# A nanobody against a Leucobacter DNA topoisomerase

The starting design was a 122-residue nanobody lying against a largely helical surface of an ATP-hydrolyzing DNA topoisomerase from an unclassified Leucobacter. The target sequence may represent just one domain of the enzyme.

Target: MASRHRDRQQRIQAELDAALAELQNHPYNRTEIVAAREIIDGLEGEDAKTINDELTAQNLPDLVEVGRVTARYLMSFARLHRRRVKLENRLRRMQAKE

Starting nanobody: QVQLVESGGGLVQAGASLRLSCAASGSTFTSGSLYMGWYRQAPGKQRELVAAITPILGIANYADSVKGRFTISRDRAKNMVYLQMNSLKPEDTAVYYCNFIYRKNGVEKDSWGQGTQVTVSS

Here is the predicted structure of the unmutated complex.
């Protein structure tokens, strides 16, 4: 009886690990996209040329490319993040009952 | 900790428009936001993503069922996110929830409002 409960908990943990791996490998989270977003955030208020000059200087995707990745992948990122949070909460509730 | 309050819901006739607002309060609505968006949940159905927007670039995307009718926007100075809903249909009847994904202390977190009811009568 206790092993079934542990088996179910292990399955939820495996699903969470898979979701975390998918989030880490998600195009919205690629290293160069994250780095580009940090530069764009830090240059808030500057014109597009100034931002693109800095992105190019660091060998990062420019505003057009960051925008294309974002437009293509933002919805899937949001859904995947929600799935990860739901799995974390479910696991936390199962562990609290022990 | 980001607290979210939705407003602007109500009862309207099919074809009407509504504008939903989401106010973020507290000191944490920052450039660290990864995503701002709206979900909706009709009775007996799963909560579904309707629209999303990025904080700095303002790039928006939509579920197919609302494309061309709904517009998401944000005002970073006021810590506000909006959903303009035009040509409303009875199928748009749901509780609408604002959702933010943000980073705090290196950890990605999200926040949800309590929801605002939208009812579209035929």

All structures and outcomes here are computed predictions, and real binding may differ. Residues are numbered sequentially along each chain, without an antibody numbering scheme.

The nanobody used all three CDR loops and part of its framework. CDR2 ran from target Ile40 and Asp41 across to the helical stretch between Gly67 and Met75. CDR1 reached target Tyr28, Asp41, Leu74, Phe77 and Ala78, while CDR3 covered Phe77, Ala78 and His81. Several framework side chains gathered around target Arg82, and framework Arg76 formed a salt bridge with target Glu44. This design was the first lead, and each round edited the current lead.

Round 1. Asn61Phe, in CDR2, lowered predicted affinity. The asparagine had hydrogen-bonded to the backbone of target Ala71 and rested against Met75. The phenylalanine touched target Ala71, Leu74 and Met75 but could not make that bond. New hydrogen bonds appeared elsewhere, while binder Leu49 and Ala52 lost their contacts with target Arg79 and Leu74, respectively. The added hydrophobic surface probably did not repay the lost bond and disturbed packing.

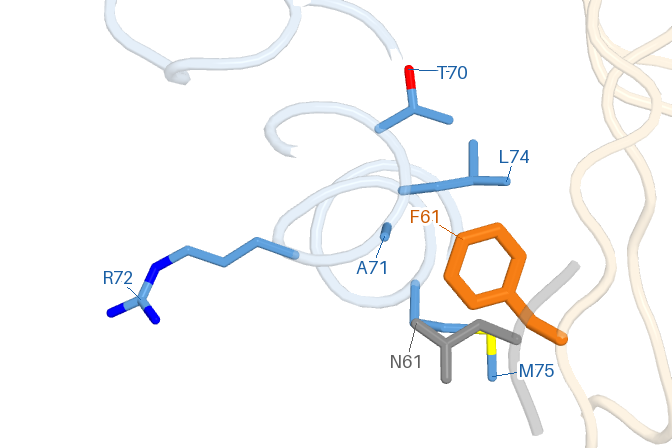
Asn61Phe, with the old side chain in gray, the new one in orange and target residues including Ala71, Leu74 and Met75 in blue. Throughout, dashed lines are the polar contacts of just the one model drawn; the discussion ignores those that don't recur across predictions.

Round 2. With Tyr35Lys, in CDR1, predicted affinity fell sharply. The tyrosine had lain against target Leu74 and Ala78, and the lysine variant could not be placed reliably on the target. Swapping an aromatic ring for a flexible, charged side chain was probably costly on such a nonpolar patch.

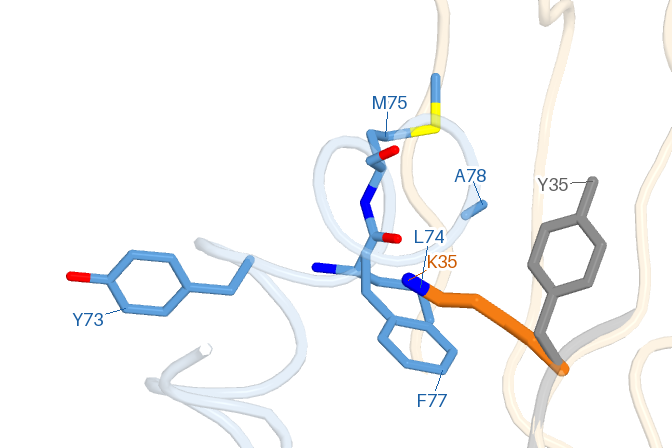
Tyr35Lys, laid onto the earlier design's pose, with target Leu74, Phe77 and Ala78.

Round 3. Leu34Gly, in CDR1, left predicted affinity about the same. The leucine had contacted target Phe77 and made a backbone hydrogen bond to Tyr28, whereas the glycine only grazed Tyr28. Binder Tyr35 picked up a contact with target Phe77, which may have compensated. The edit was not kept.

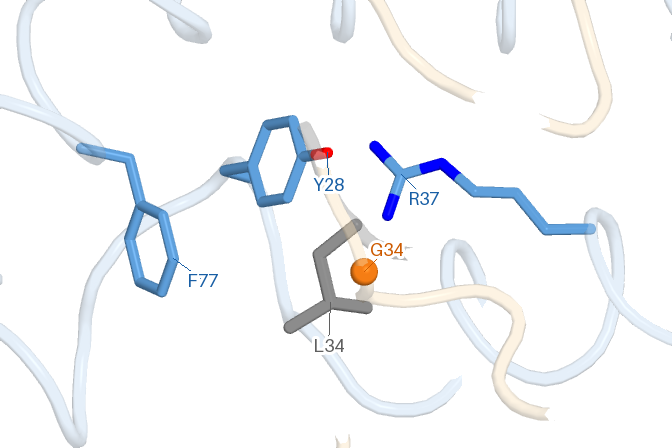
Leu34Gly beside target Tyr28, Arg37 and Phe77.

Round 4. After Ile59Thr, in CDR2, predicted affinity was lower. Isoleucine had covered target Gly67, Thr70 and Ala71, and threonine reached only the last two. These small residues leave a shallow, mostly nonpolar surface on the helix, where a hydroxyl may give up water without finding a partner.

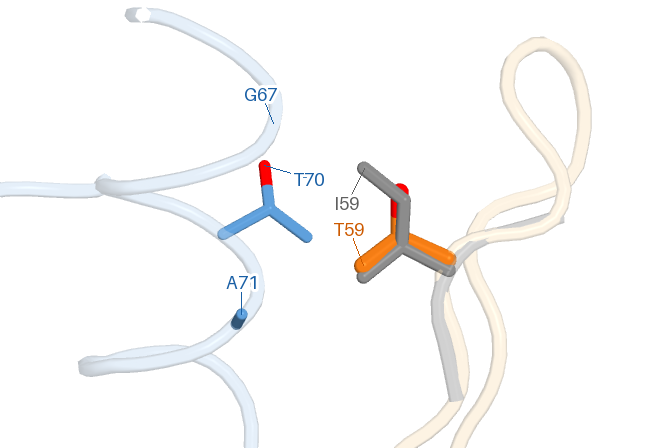
Ile59Thr with target Gly67, Thr70 and Ala71.

Round 5. Leu57Tyr, in CDR2, brought a large fall in predicted affinity. The leucine had made a hydrophobic contact with target Ile40. No dependable binding mode emerged with tyrosine, so I can only infer that its longer, rigid side chain did not fit the space.

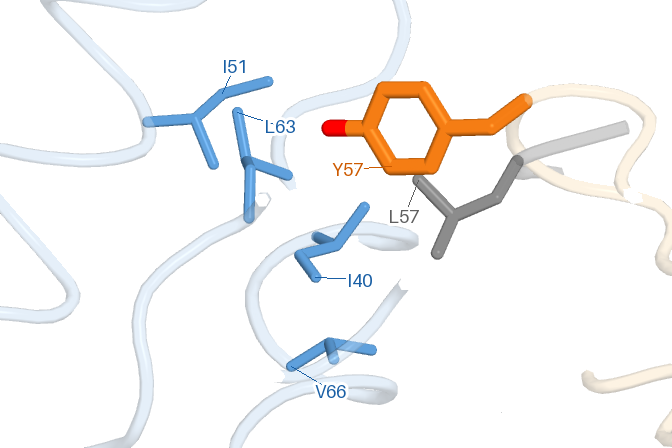
Leu57Tyr among target Ile40, Ile51, Leu63 and Val66.

Round 6. Ile56Tyr, in CDR2, gave lower predicted affinity. Isoleucine had sat against target Ile40 and Asp41. Tyrosine kept Ile40, gave up Asp41, reached Ile51 and hydrogen-bonded to the backbone of target Glu46. Meanwhile, binder Thr54 came away from target Leu74, and binder Asp110 from target His81. Accommodating the ring may have loosened the interface elsewhere.

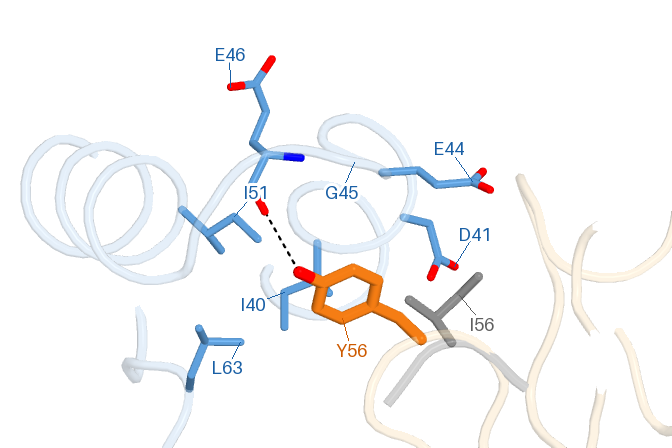
Ile56Tyr with target Ile40, Asp41, Glu46 and Ile51.

Round 7. Tyr35Phe, in CDR1, raised predicted affinity, and this variant became the current lead. The ring lay on target Leu74 and Ala78 as before, and binder Asp110 gained a hydrogen bond to target His81. The ring alone seemed sufficient for this nonpolar patch, although the unchanged local contacts did not explain the gain.

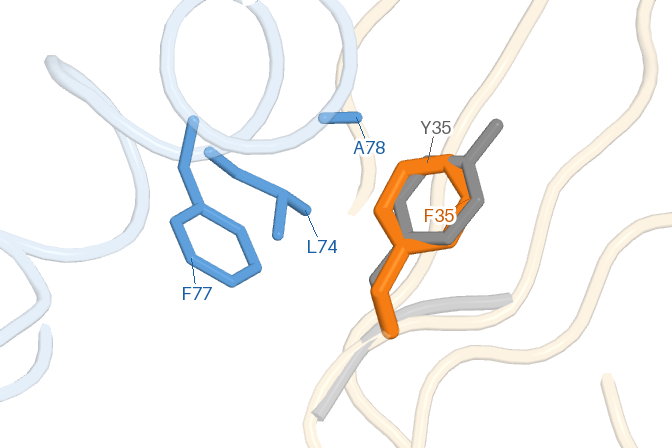
Tyr35Phe beside target Leu74, Phe77 and Ala78.

Round 8. With Gly32Asn + Ala52Lys, in CDR1 and CDR2, predicted affinity was much lower. Binder Gly32 had had no consistent partner, while Ala52 had sat against target Leu74. The variant had no reliable placement. A long, charged side chain where a methyl group had met leucine is the likelier cause, but the edits were not tested separately.

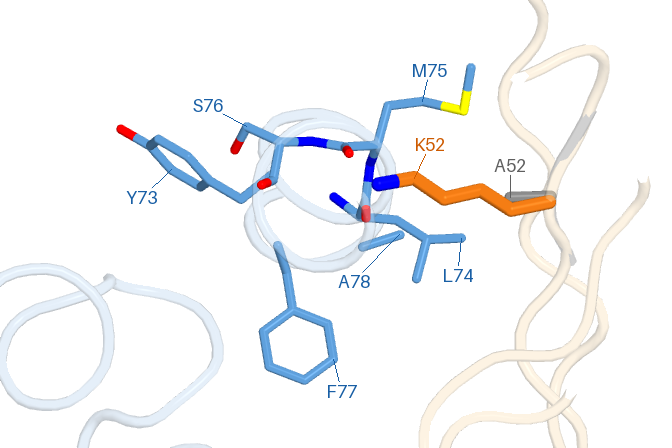
Ala52Lys, laid onto the earlier design's pose, with target Leu74, Met75 and Ala78.

Round 9. Leu34Val, in CDR1, made predicted affinity fall. Valine kept both the backbone hydrogen bond to target Tyr28 and the Phe77 contact, and added packing against Tyr28. Farther off, binder Ile56 gained target Glu44, but binder Arg47, Leu49 and Ile101 lost packing against target Arg82, Arg79 and Phe77, respectively. Since glycine had been tolerated, the trouble was more plausibly branching close to the backbone than reduced size.

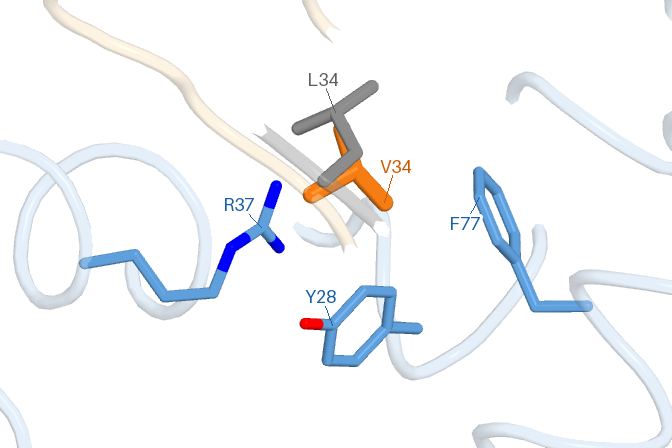
Leu34Val with target Tyr28, Arg37 and Phe77.

Round 10. For Ile53Tyr, in CDR2, predicted affinity was lower. Both side chains merely brushed target Leu74, so the contacts did not account for the result. An effect on the shape of the loop is possible.

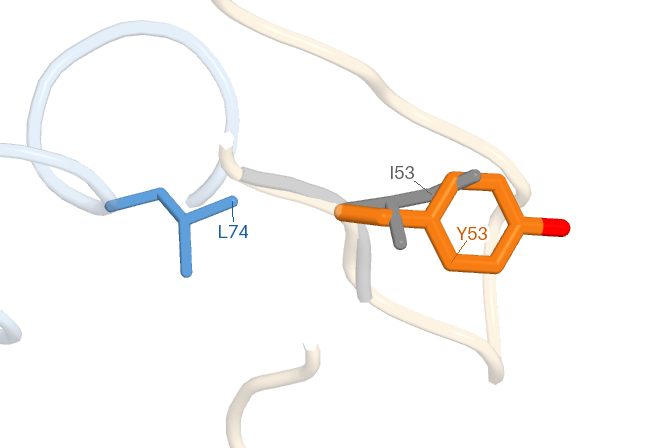
Ile53Tyr near target Leu74.

Round 11. With Gly32Gln + Ile59Val, in CDR1 and CDR2, predicted affinity rose, and both edits were carried forward. Glutamine made a glancing contact with target Glu38, where glycine had had no steady partner. Valine kept target Thr70 and Ala71 but lost Gly67. Binder Leu57 also gained target Thr70, and binder Arg103 hydrogen-bonded to target Asn29. Neither edit could be credited alone. Still, valine made the same contacts as the similarly sized threonine of round 4, suggesting that polarity had been the problem there.

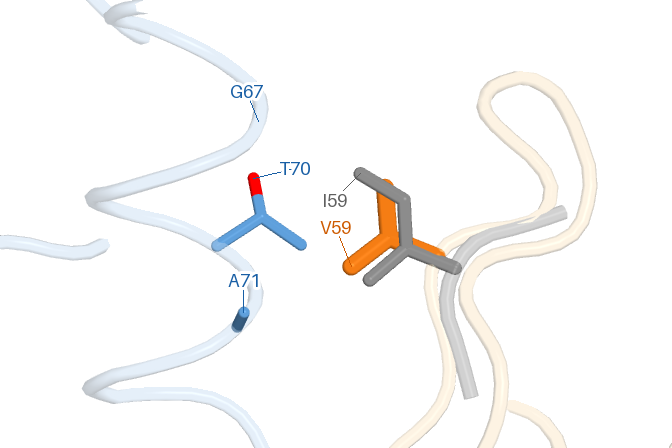
Ile59Val beside target Gly67, Thr70 and Ala71.

Round 12. Thr54Tyr, in CDR2, gave higher predicted affinity and joined the current lead. Threonine had touched target Thr70 and Leu74, whereas tyrosine spanned from Thr70 to Arg37. Binder Leu57 lost its contact with target Thr70, and binder Arg103 was no longer close to target Arg37. Aromatic rings pack well against arginine, so the new contact may have helped, as may the separation of two positive charges.

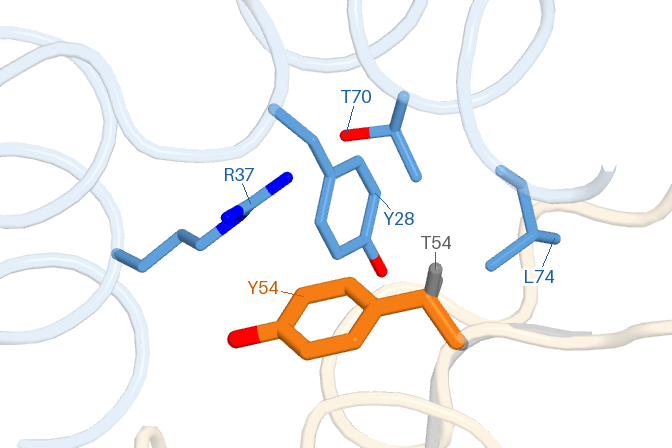
Thr54Tyr among target Tyr28, Arg37, Thr70 and Leu74.

Round 13. Phe35Tyr restored the original CDR1 residue, and predicted affinity was essentially unchanged. Either ring covered target Leu74 and Ala78. The advantage of phenylalanine in round 7 thus seemed to depend on the surrounding design, with the aromatic ring being the more consistent requirement. The current lead kept Phe35.

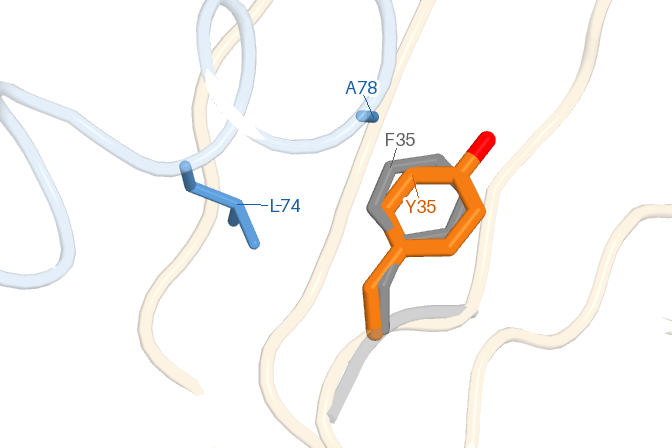
Phe35Tyr with target Leu74 and Ala78.

Round 14. After Ile53Pro, in CDR2, predicted affinity fell steeply. Isoleucine had hardly reached target Leu74, yet the proline variant yielded no trustworthy complex. Proline removes a backbone hydrogen-bond donor and restricts the chain. Taken with round 10, this suggested that binder Ile53 supports the conformation of CDR2, positioning the neighbors that meet the target.

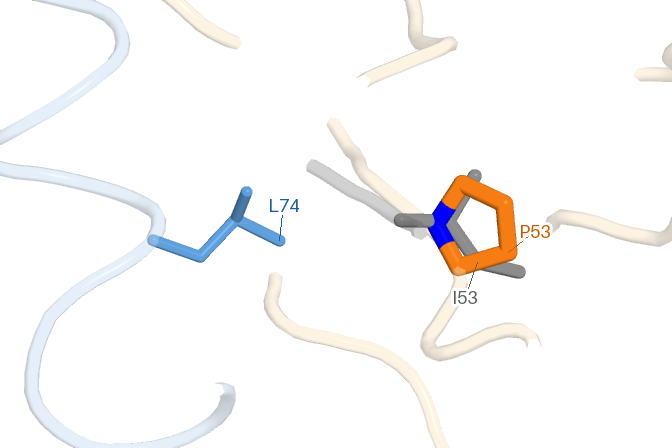
Ile53Pro near target Leu74.

Round 15. Ile56Leu, in CDR2, made no appreciable difference to predicted affinity and was not retained. In the current lead, isoleucine rested only on target Asp41, while leucine reached Arg37 and Ile40 as well. Either aliphatic side chain appeared adequate, and touching more residues brought no evident benefit.

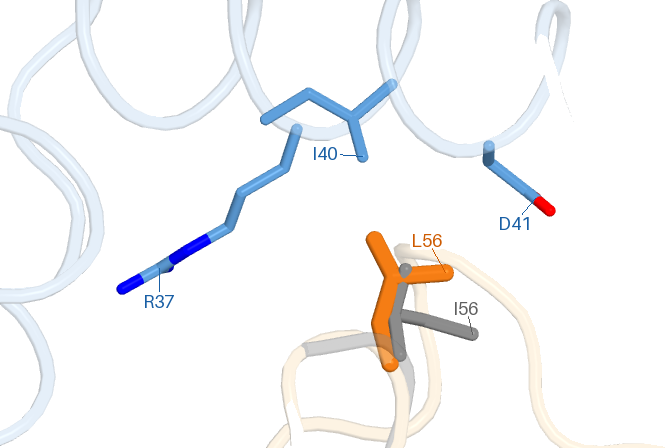
Ile56Leu beside target Arg37, Ile40 and Asp41.

Round 16. Ser31Thr + Ala52Met, in CDR1 and CDR2, left predicted affinity far lower. The serine had nestled against target Arg37, Glu38 and Asp41, making a backbone hydrogen bond to Asp41, and the alanine had met target Leu74. The variant's position on the target was too uncertain to interpret. Both edits enlarged small contact residues, so crowding at either site could have been responsible.

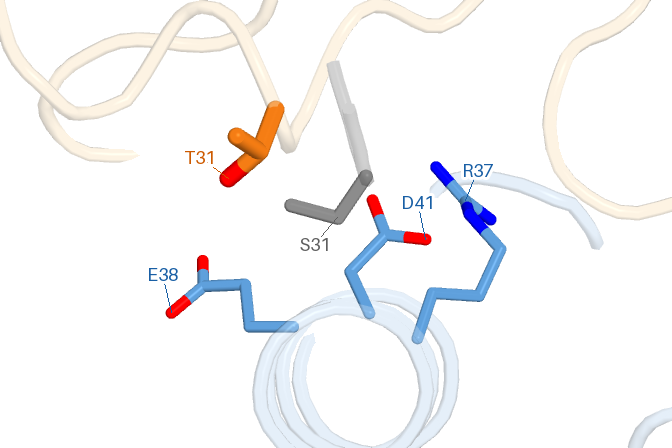
Ser31Thr with target Arg37, Glu38 and Asp41.

Round 17. With Ser31Thr + Glu108Arg, in CDR1 and CDR3, predicted affinity fell a long way. Binder Glu108 had hydrogen-bonded to target Asn29, lain against Phe77 and made a backbone hydrogen bond to Arg84. No convincing complex was found for the variant. Reversing the charge near target Arg84 could have caused repulsion, but threonine may also have disrupted the serine's fit at target Asp41. Ser31Thr was shared with round 16, though never tested alone.

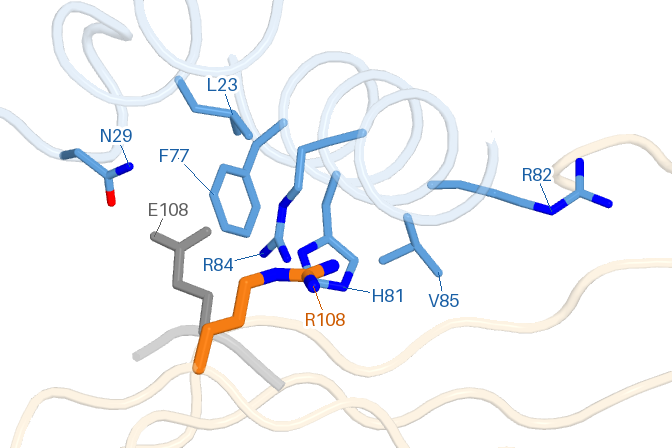
Glu108Arg, laid onto the earlier design's pose, with target Asn29, Phe77, His81 and Arg84.

Round 18. For Tyr54Pro + Ile56Arg, both in CDR2, predicted affinity was much lower. Proline touched target Thr70 and Leu74, giving up the tyrosine's contact with Arg37. Arginine stayed against target Asp41 and added salt bridges to Asp41 and Glu44. However, binder Ser31, Leu57 and Val59 lost packing against target Arg37, Ile40 and Thr70, respectively, and binder Arg103 again approached target Arg37. The salt bridges apparently could not offset these changes, although each edit's share remained unresolved.

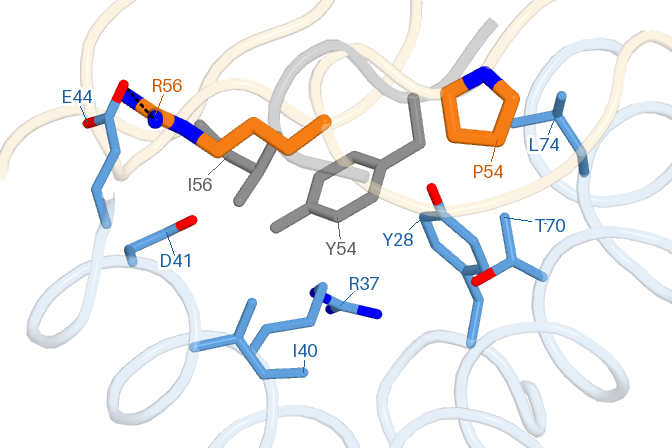
Tyr54Pro + Ile56Arg with target Arg37, Asp41, Glu44, Thr70 and Leu74.

Round 19. Val59Ile restored the original CDR2 residue, and predicted affinity held about level, so valine stayed. Isoleucine regained target Gly67 alongside Thr70 and Ala71, while binder Leu57 lost target Ile40. This equivalence hinted that Gly32Gln had contributed to the gain in round 11, though the binder had since acquired Tyr54, making the comparison indirect.

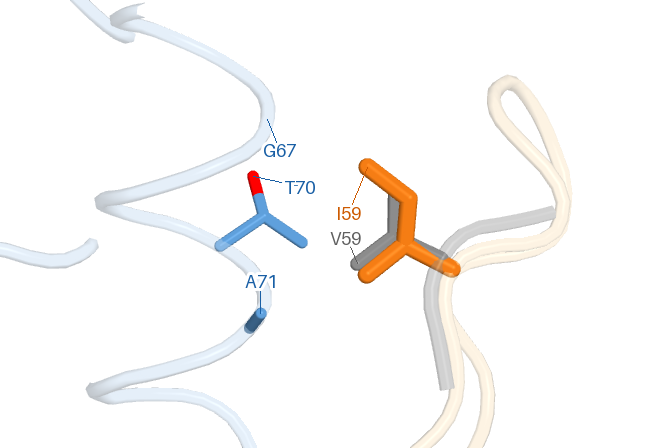
Val59Ile beside target Gly67, Thr70 and Ala71.

The best design overall was the one from round 12, carrying Gly32Gln + Tyr35Phe + Thr54Tyr + Ile59Val. Its predicted affinity was much higher than that of the starting nanobody, and its interface was modelled with confidence.

Final nanobody: QVQLVESGGGLVQAGASLRLSCAASGSTFTSQSLFMGWYRQAPGKQRELVAAIYPILGVANYADSVKGRFTISRDRAKNMVYLQMNSLKPEDTAVYYCNFIYRKNGVEKDSWGQGTQVTVSS

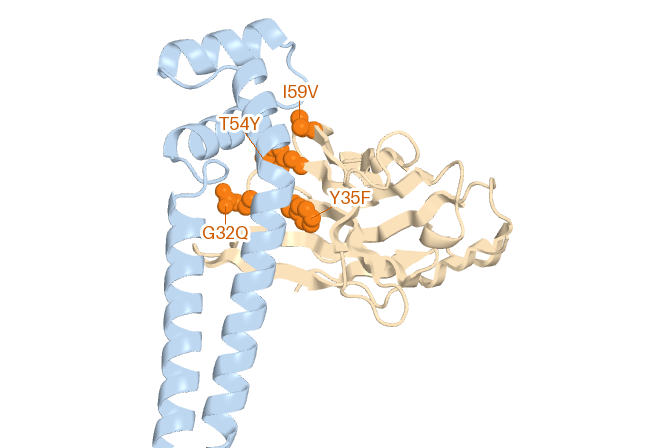
The whole final complex, with the target in pale blue, the binder in pale orange and the side chains that differ from the start as orange spheres.

For this target, the predictions favor a binder that covers the helical face from Thr70 to Ala78 with closely fitting, mostly nonpolar side chains. On the nanobody, that means an aromatic ring at position 35 over target Leu74 and Ala78, valine or isoleucine at 59, and tyrosine at 54 to bridge target Thr70 and Arg37. Near target Ile40 and Asp41, they favor isoleucine or leucine at binder position 56 and leucine at 57. They also favor keeping binder Asn61 for its hydrogen bond to the target backbone, and Ile53, probably for loop shape. Binder Ser31, Gln32, Ala52 and Glu108 look worth retaining, though that evidence came from paired edits. Binder Ile101, Arg103 and Asp110 in CDR3, the Arg76 salt bridges and the framework contacts around target Arg82 completed the modelled interface, but were never edited.

The predictions disfavor lysine at binder position 35, threonine at 59, valine at 34, phenylalanine at 61, tyrosine at 53, 56 or 57, and proline at 53. Less certainly, they argue against enlarging positions 31 and 52, placing proline at 54 or reversing the charge at 108. They also favor preserving the fit across the whole interface, since new hydrogen bonds and salt bridges repeatedly failed to raise predicted affinity when packing was lost elsewhere.